# Editing a nanobody against a CheW-like protein

The target was a CheW-like domain-containing protein from *Paenibacillus*.

Target sequence: MASADHYIELGIADESYGIKLGSIHEIIRMQEITFVPNHSKPYLKGVMNLRGSIVPIVSLRCRFGMNEITPNPATRIIVVNSDGLLVGLIVDNVQQVIALDDVQAPPERLGHLDGRFIAAIGQKNGKLIGILHMEYILEAG

Starting nanobody (the binder), numbered sequentially along the chain: EVQLVESGGGLVQAGESLRLSCAASGSTSGINIMGWYRQPPGKQREGVAAIFRSGFPIYAESVKGRFAISKANAKNTVYLQMNSLRPEDTAVYYCKVNKGLTEYWGQGTQVTVSS

In silico complex, binder last:
Amino acid sequence: MASADHYIELGIADESYGIKLGSIHEIIRMQEITFVPNHSKPYLKGVMNLRGSIVPIVSLRCRFGMNEITPNPATRIIVVNSDGLLVGLIVDNVQQVIALDDVQAPPERLGHLDGRFIAAIGQKNGKLIGILHMEYILEAG
Amino acid sequence: EVQLVESGGGLVQAGESLRLSCAASGSTSGINIMGWYRQPPGKQREGVAAIFRSGFPIYAESVKGRFAISKANAKNTVYLQMNSLRPEDTAVYYCKVNKGLTEYWGQGTQVTVSS
């Protein structure tokens, strides 16, 4: 049984987003990454070794077209499992586990963010949370 | 296959503490998340706390500062220390573990907090 109704709340540029808890393999502190330049996918920053597995690392700020920041003590890597493959996502912070009460389709116009990256909008205690669409975020193209 | 055995539930008065335990046995290699969920009377099951293999804990907002999740790596056991209990914490508490994409659930343990 998947935990589709529970999410990890995370922060990027003072906005809150959610990732399905069942999609998350691990959350770790920012660690040294072996940078591997990728001119066609600048959001793919490199790789890290997670207990013998080579895990590619994606900057969500970069994927979302935002300015990057210098990592700080709140910076986390969320390791997600997408169709059996592990990918690490650099986020500004990780906040809490939440259940979302009112899950709706995202509006087409979602400010500056490409609507493809948001699978749904959820709400908890009046706070709106964009649920990330991992397939589109991790898209190779 | 993973089996989960929960213990530590019971009846307490508001303001008191309980400690829940969940021991995982069987094919426990590869467990990456251990956590606690609860189902209050007449409500849907909700996440309470989880701890990742890295040791990183995460909590629901309603329990932050009152509950503490921890694990004993050598014993494949997760604990939930529940302090300053309130009647609203009354629920059946379920242990859950993730082994890769597979989820395993315990049978649940009743926690009842009287005012």

All structures and binding outcomes here were computed, not measured.

## Trial 1: leucine in place of Tyr59

The binder's Tyr59, in CDR2, formed a backbone-to-backbone hydrogen bond with the target's Val97. Leucine was predicted to be strongly deleterious, and no reliable binding arrangement emerged. Leucine has the same backbone groups, so the contact alone did not explain the loss. The tyrosine ring may have helped position this stretch of the binder.

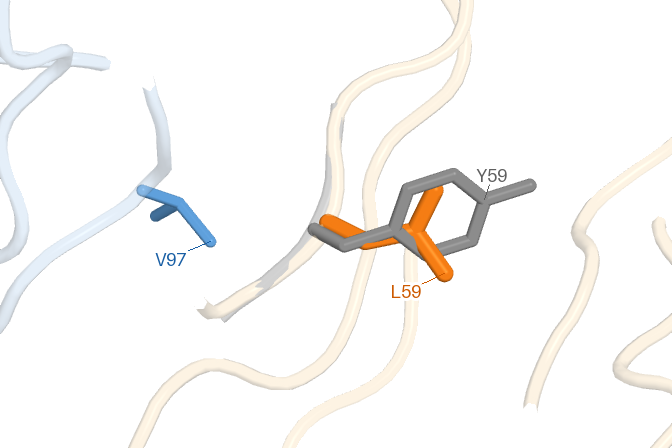
Leucine in place of Tyr59 near the target's Val97, with the old side chain gray, the new one orange and target residues blue. In every panel, a dashed line is a polar contact in that particular model; the discussion ignores those that don't recur across predictions.

## Trial 2: glycine in place of Asn32

Asn32, in CDR1, rested against the target's His25 and hydrogen-bonded to its backbone. The edit was predicted to impair binding severely, leaving the binder's placement uncertain. Glycine removes the side chain and adds flexibility, either of which could have loosened this anchor.

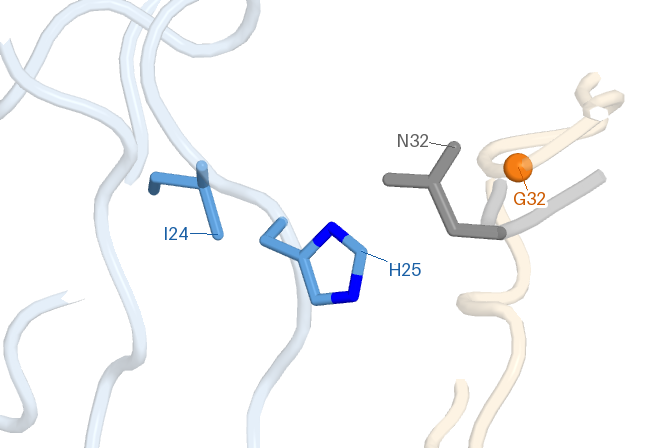
Glycine in place of Asn32, with the target's Ile24 and His25.

## Trial 3: serine in place of Arg53, tyrosine in place of Ser54

In CDR2, Arg53 lay against the target's like-charged Arg51. Ser54 touched the target's Glu26 and hydrogen-bonded to it and to the Ile27 backbone. The variant was far less likely to bind, by the model, and had no dependable docking position. Tyrosine may have crowded serine's site, although the edits could not be separated.

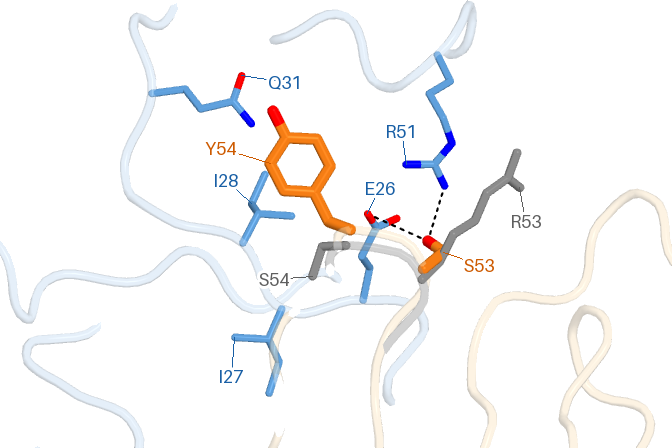
Serine at 53 and tyrosine at 54, near the target's Glu26, Ile27 and Arg51.

## Trial 4: leucine in place of Ser54, glutamine in place of Leu101, leucine in place of Glu103

Ser54 held the target's Glu26 and Ile27. In CDR3, Leu101 only grazed the target's Asn81, and Glu103 had no lasting partner. The modelled interaction got much weaker, with no convincing complex. Losing serine's hydroxyl was a plausible cause, since the other positions contributed little contact.

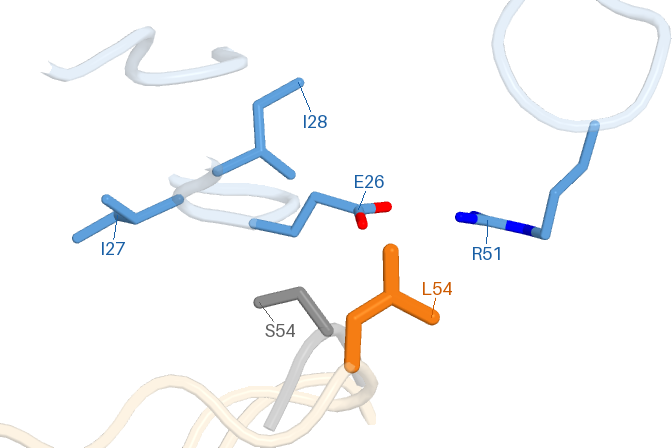
Leucine in place of Ser54, with the target's Glu26, Ile27 and Ile28.

## Trial 5: leucine in place of Ile33, arginine in place of Ser54, phenylalanine in place of Ile58

Ile33, in CDR1, brushed the target's Leu21, Ile24 and His25. Ser54 bonded to the target's Glu26 and Ile27, while Ile58, in CDR2, leaned on its Ile8 and Gln96. Together the edits were predicted to be highly deleterious, and the binder found no settled position. Larger side chains at 54 and 58 may have been hard to accommodate.

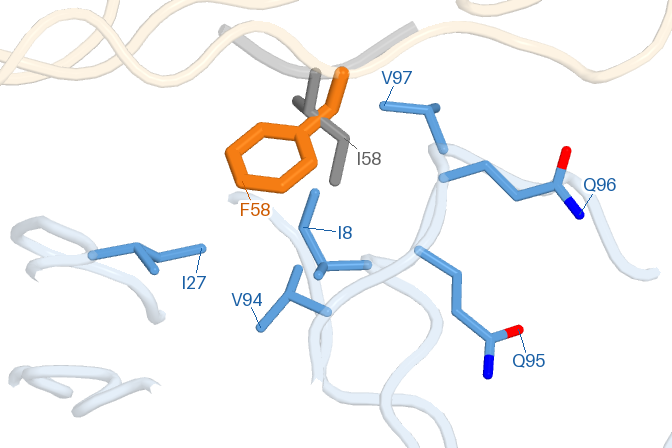
Phenylalanine in place of Ile58, near the target's Ile8 and Gln96.

## Trial 6: tyrosine in place of Ile33

Ile33 made only glancing contact with the target's Leu21, Ile24 and His25. Tyrosine was predicted to improve binding, and this design became the baseline. Tyr33 packed against the target's Leu21 and hydrogen-bonded to its backbone, while the binder's Arg45 gained contact with the target's Met1. The longer side chain probably reached a surface that isoleucine had left underused.

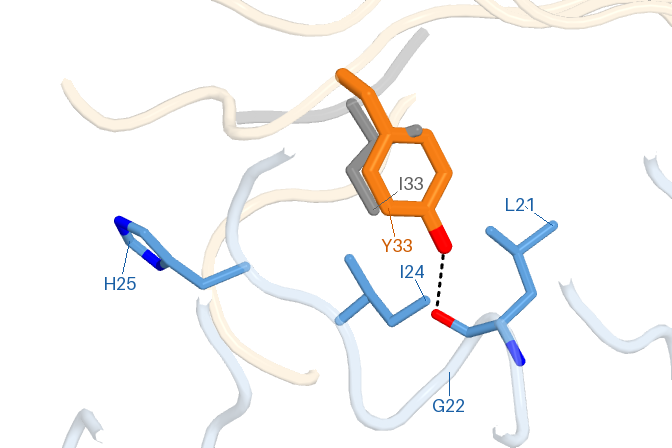
Tyrosine in place of Ile33, with the target's Leu21, Ile24 and His25.

## Trial 7: valine in place of Phe52, serine in place of Ile58, aspartate in place of Tyr59

Phe52, in CDR2, covered the target's Ile24, Glu26 and Ile27. Ile58 touched the target's Ile8 and Gln96, and Tyr59 paired with its Val97 backbone. This combination was predicted to impair binding greatly and gave no trustworthy complex. Each replacement shed hydrophobic surface, which probably left the interface underfilled.

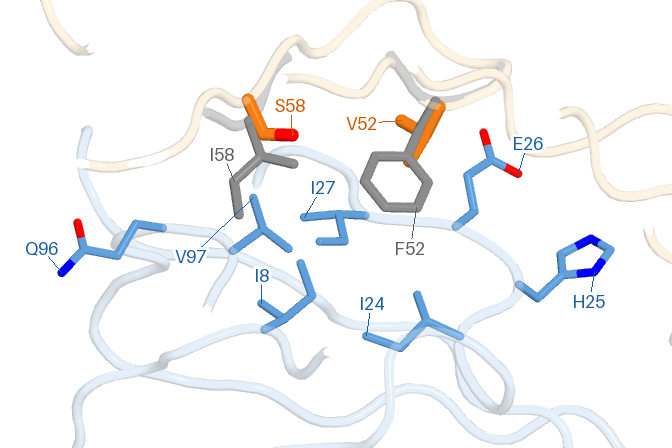
Valine at 52 and serine at 58, overlaid on the baseline's pose near the target's Ile8, Ile24 and Ile27.

## Trial 8: valine in place of Tyr33, aspartate in place of Ser54

Tyr33 engaged the target's Leu21, and Ser54 its Glu26 and Ile27. By the model, the variant was much less likely to bind, and its placement was unresolved. Valine may have been too short to reach the target's Leu21, and aspartate may have been repelled by the acidic Glu26.

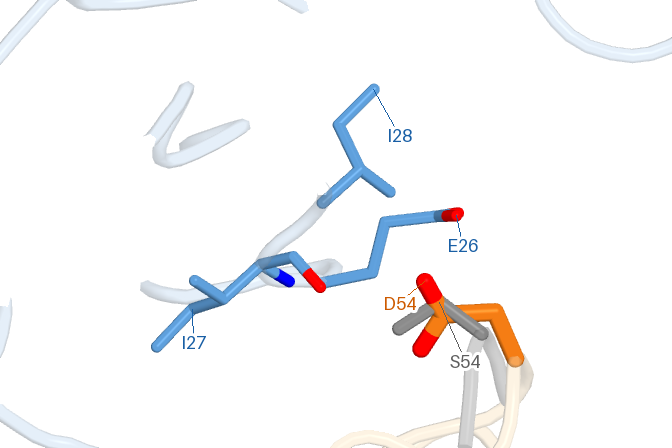
Aspartate in place of Ser54, with the target's Glu26, Ile27 and Ile28.

## Trial 9: methionine in place of Tyr33, histidine in place of Leu101, asparagine in place of Glu103

Tyr33 packed and hydrogen-bonded at the target's Leu21. Leu101 skimmed the target's Gly22 and Asn81, and Glu103 now hydrogen-bonded to its Ser3. The edits were predicted to be strongly deleterious.

Met33 still touched the target's Leu21, and His101 settled against its Asn81. However, the hydrogen bonds from positions 33 and 103 disappeared, as did one between the binder's Asn32 and the target's His25. These polar losses may together have outweighed the added packing.

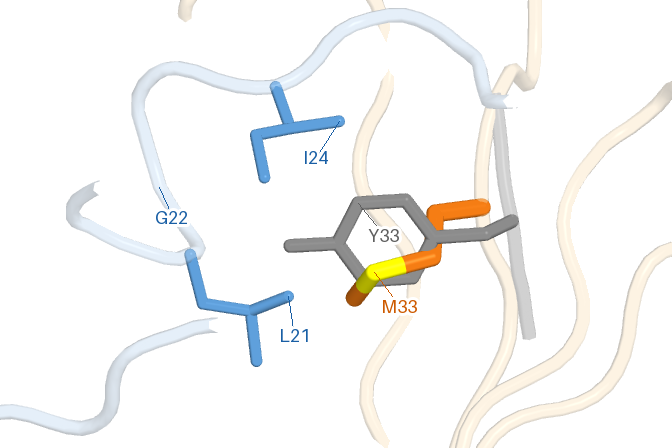
Methionine in place of Tyr33, with the target's Leu21, Gly22 and Ile24.

## Trial 10: glutamate in place of Phe56, valine in place of Ile58

Phe56, in CDR2, lay against the target's Ile27, Arg76 and Val94, and Ile58 against its Ile8 and Gln96. The modelled interaction got stronger, so both edits entered the baseline.

Glu56 formed salt bridges with the target's Arg29 and Arg76 and also packed against Arg29. Val58 kept contact with the target's Ile8 and exchanged Gln96 for Val97. A carboxylate can complement arginine's positive charge more directly than a phenyl ring, which was a likely source of the gain, though neither edit was tested alone.

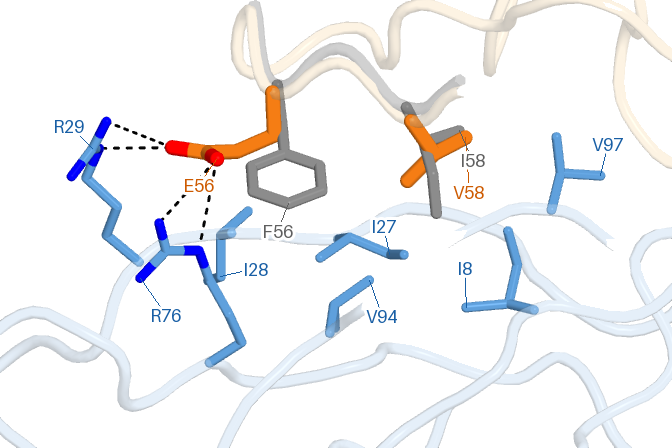
Glutamate at 56 and valine at 58, near the target's Ile8, Arg29, Arg76 and Val97.

## Trial 11: leucine in place of Tyr33, leucine in place of Glu56, phenylalanine in place of Tyr59

Tyr33 contacted the target's Leu21, Glu56 bridged its Arg29 and Arg76, and Tyr59 bonded to its Val97 backbone. The set was predicted to impair binding sharply, with no reliable fit. Leucine at 56 could not form salt bridges, a plausible cost, but both tyrosine hydroxyls were lost too.

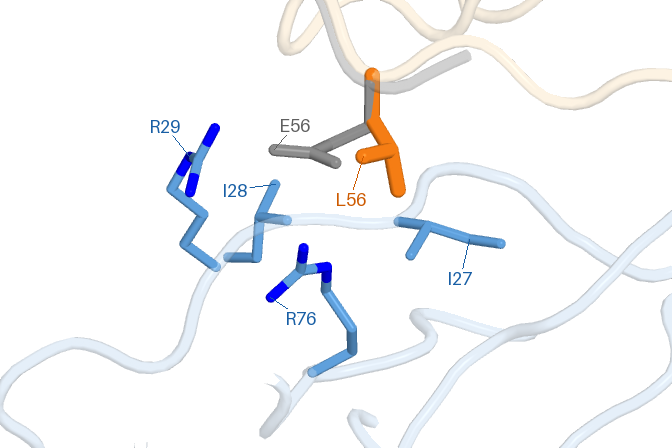
Leucine in place of Glu56, with the target's Arg29 and Arg76.

## Trial 12: tyrosine in place of Glu56, isoleucine in place of Tyr59

Glu56 paired with the target's Arg29 and Arg76, and Tyr59 with its Val97 backbone. The modelled interaction became far weaker, and the docking was uncertain. The variant gave up the charge at 56 and repeated the aromatic-to-aliphatic change of trial 1, so either edit could have been responsible.

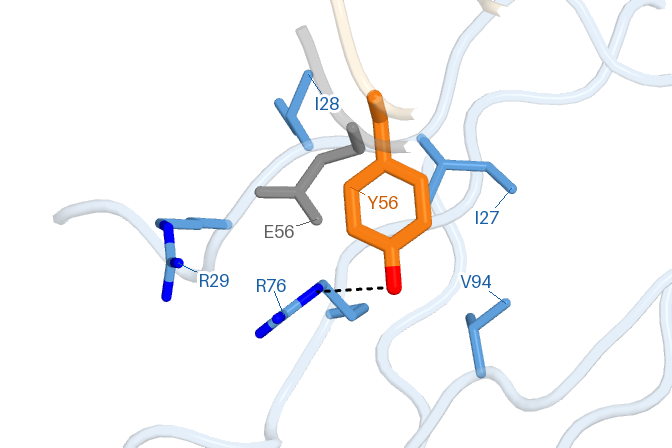
Tyrosine in place of Glu56, near the target's Ile27, Arg29 and Arg76.

## Trial 13: glycine in place of Ser54, arginine in place of Tyr59

Ser54 now nestled against the target's Glu26 and Ile28 and hydrogen-bonded to its Ile27 backbone. Tyr59 still paired with the target's Val97. The edits were predicted to be severely deleterious, yielding no credible complex. Glycine could not crowd the site, so the missing hydroxyl, added flexibility or the replacement of Tyr59 seemed likelier causes.

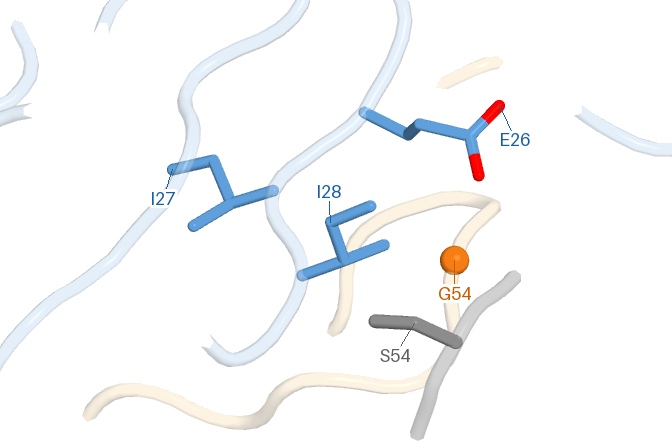
Glycine in place of Ser54, with the target's Glu26, Ile27 and Ile28.

## Trial 14: glutamine in place of Asn32, tyrosine in place of Phe52

Asn32 hydrogen-bonded to both the backbone and side chain of the target's His25. Phe52 packed against the target's Leu21, Ile24, Glu26 and Ile27. The model made this variant far less likely to bind and could not place it with confidence. Glutamine's extra carbon may have misaligned the amide, or tyrosine's hydroxyl may have lacked a partner.

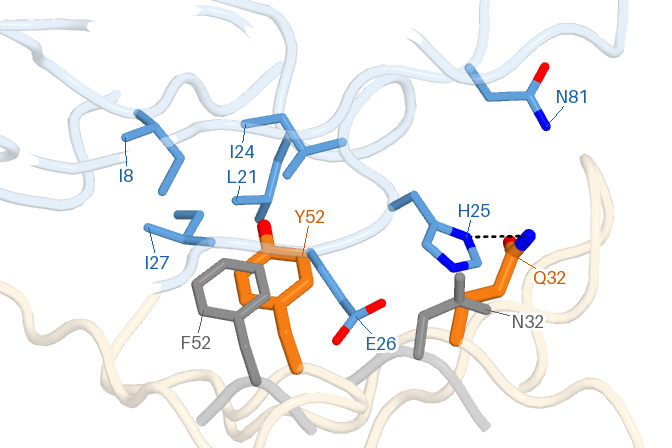
Glutamine at 32 and tyrosine at 52, near the target's Ile24, His25 and Ile27.

## Trial 15: phenylalanine in place of Tyr33, isoleucine in place of Val58

Tyr33 packed against the target's Leu21 and bonded to its backbone, while Val58 touched the target's Ile8 and Val97. The pair was predicted to impair binding heavily, with no well-defined complex. Phenylalanine lacked the hydroxyl, and isoleucine may have fitted less well alongside Glu56. Still, earlier baselines had carried Ile58, and the contacts did not explain so large a loss.

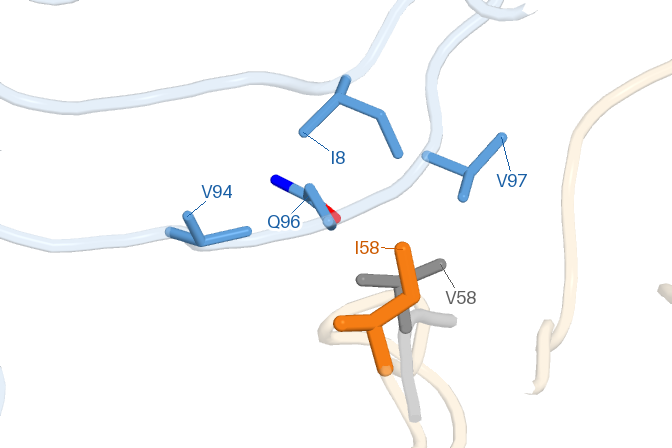
Isoleucine in place of Val58, with the target's Ile8 and Val97.

## Trial 16: isoleucine in place of Asn32, threonine in place of Phe52, alanine in place of Ser54

Asn32 held the target's His25, Phe52 covered its Leu21, Ile24, Glu26 and Ile27, and Ser54 bonded to its Ile27 backbone. The modelled interaction got much weaker, and no dependable arrangement remained. Removing hydrogen-bonding side chains at 32 and 54 along with the ring at 52 probably undermined the grip on this target segment.

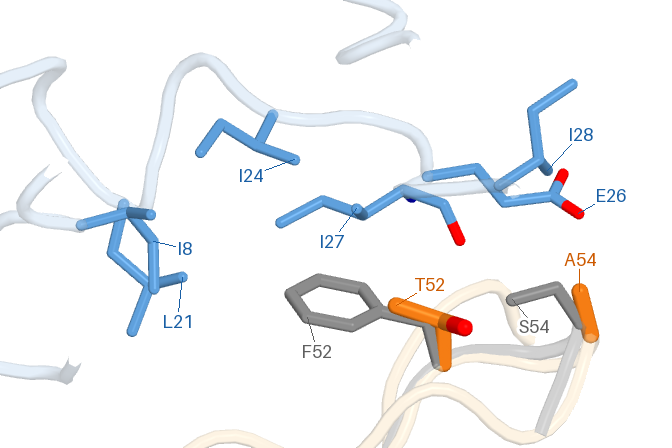
Threonine at 52 and alanine at 54, overlaid on the baseline's pose near the target's Ile24, Glu26 and Ile27.

## Trial 17: glutamate in place of Arg53, lysine in place of Leu101

Arg53 still sat against the target's positively charged Arg51, and Leu101 lightly touched its Asn81. The edits were predicted to be beneficial and joined the baseline.

Glu53 packed against the target's Arg51, though without a salt bridge. Lys101 made no persistent contact, and the binder's Phe52 lost touch with the target's Leu21. Relief of charge repulsion at 53 was the likeliest explanation, but a contribution from Lys101 could not be excluded.

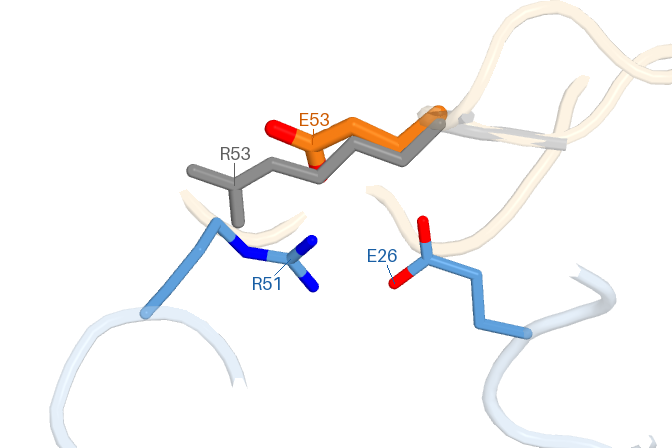
Glutamate in place of Arg53, with the target's Glu26 and Arg51.

## Trial 18: leucine in place of Tyr33, tryptophan in place of Phe52, threonine in place of Pro57

Tyr33 packed and hydrogen-bonded at the target's Leu21, and Phe52 covered its Ile24, Glu26 and Ile27. Pro57, in CDR2, had no steady partner. The combination was predicted to improve binding and became the baseline.

Trp52 retained phenylalanine's contacts, reached the target's Ile8 and Leu21, and hydrogen-bonded to its Ile24 backbone. Leu33 kept only the packing, and Thr57 made no lasting contact. Elsewhere, Glu53 gained a salt bridge with the target's Arg51, and Lys64 a hydrogen bond with its Gln96. Asn32 bonded to the backbone of the target's His25 but lost the side-chain bond, and Glu56 stopped packing against the target's Arg29.

Tryptophan's larger ring and NH donor may have compensated for the tyrosine, although no variant isolated that effect. Leu33 had appeared in unfavorable combinations in trials 5 and 11, so its value could not be judged apart from the accompanying edits.

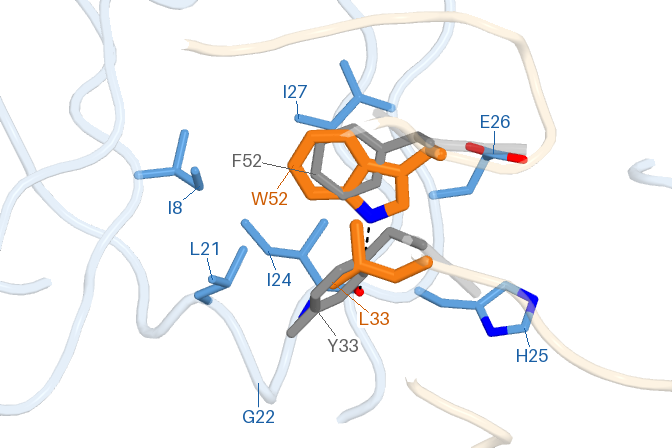
Tryptophan at 52 and leucine at 33, near the target's Ile8, Leu21, Ile24 and Ile27.

## The resulting design

The design from trial 18 was the best overall, with a confidently modelled interface and much stronger predicted binding than the start. It carried the new residues Leu33, Trp52, Glu53, Glu56, Thr57, Val58 and Lys101.

Final sequence: EVQLVESGGGLVQAGESLRLSCAASGSTSGINLMGWYRQPPGKQREGVAAIWESGETVYAESVKGRFAISKANAKNTVYLQMNSLRPEDTAVYYCKVNKGKTEYWGQGTQVTVSS

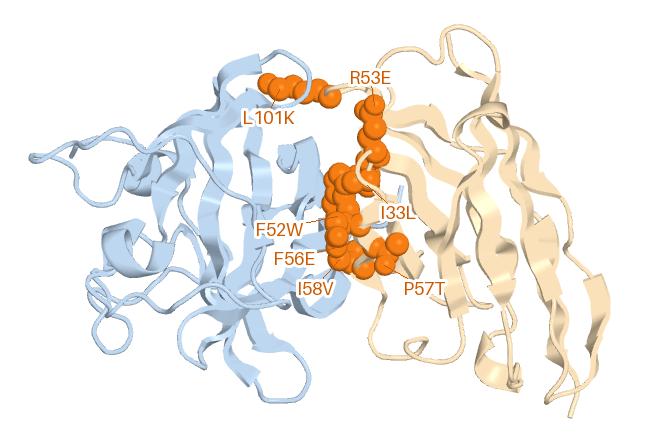
The whole final complex, with the target pale blue, the binder pale orange and side chains differing from the start as orange spheres.

## What this target wants from a binder

The predictions favored an interface carried mainly by CDR2. They suggested a large aromatic at binder position 52, with tryptophan covering the target's Ile8, Leu21, Ile24 and Ile27. Position 33 suited a side chain that reached the target's Leu21: tyrosine alongside Phe52, or leucine alongside Trp52. Compact valine at 58 fitted against the target's Ile8 and Val97.

Glutamates were favored at 53, facing the target's Arg51, and at 56, facing its Arg29 and Arg76. Glu53 also lay near the target's Glu26, so further negative charge there would warrant caution.

The predictions also favored keeping Asn32, Ser54 and Tyr59, which hydrogen-bonded to the target's backbone at His25, Ile27 and Val97, respectively. Every variant replacing one of them fared far worse, though Ser54 was never changed alone. The framework residues Tyr37 and Gly47, at the target's His6, and Lys64, at its Gln95 and Gln96, completed the interface but went untested. The changes to avoid, by the model, were replacing the anchors at 32, 54 and 59, shrinking the side chain at 52, and removing the negative charge at 56.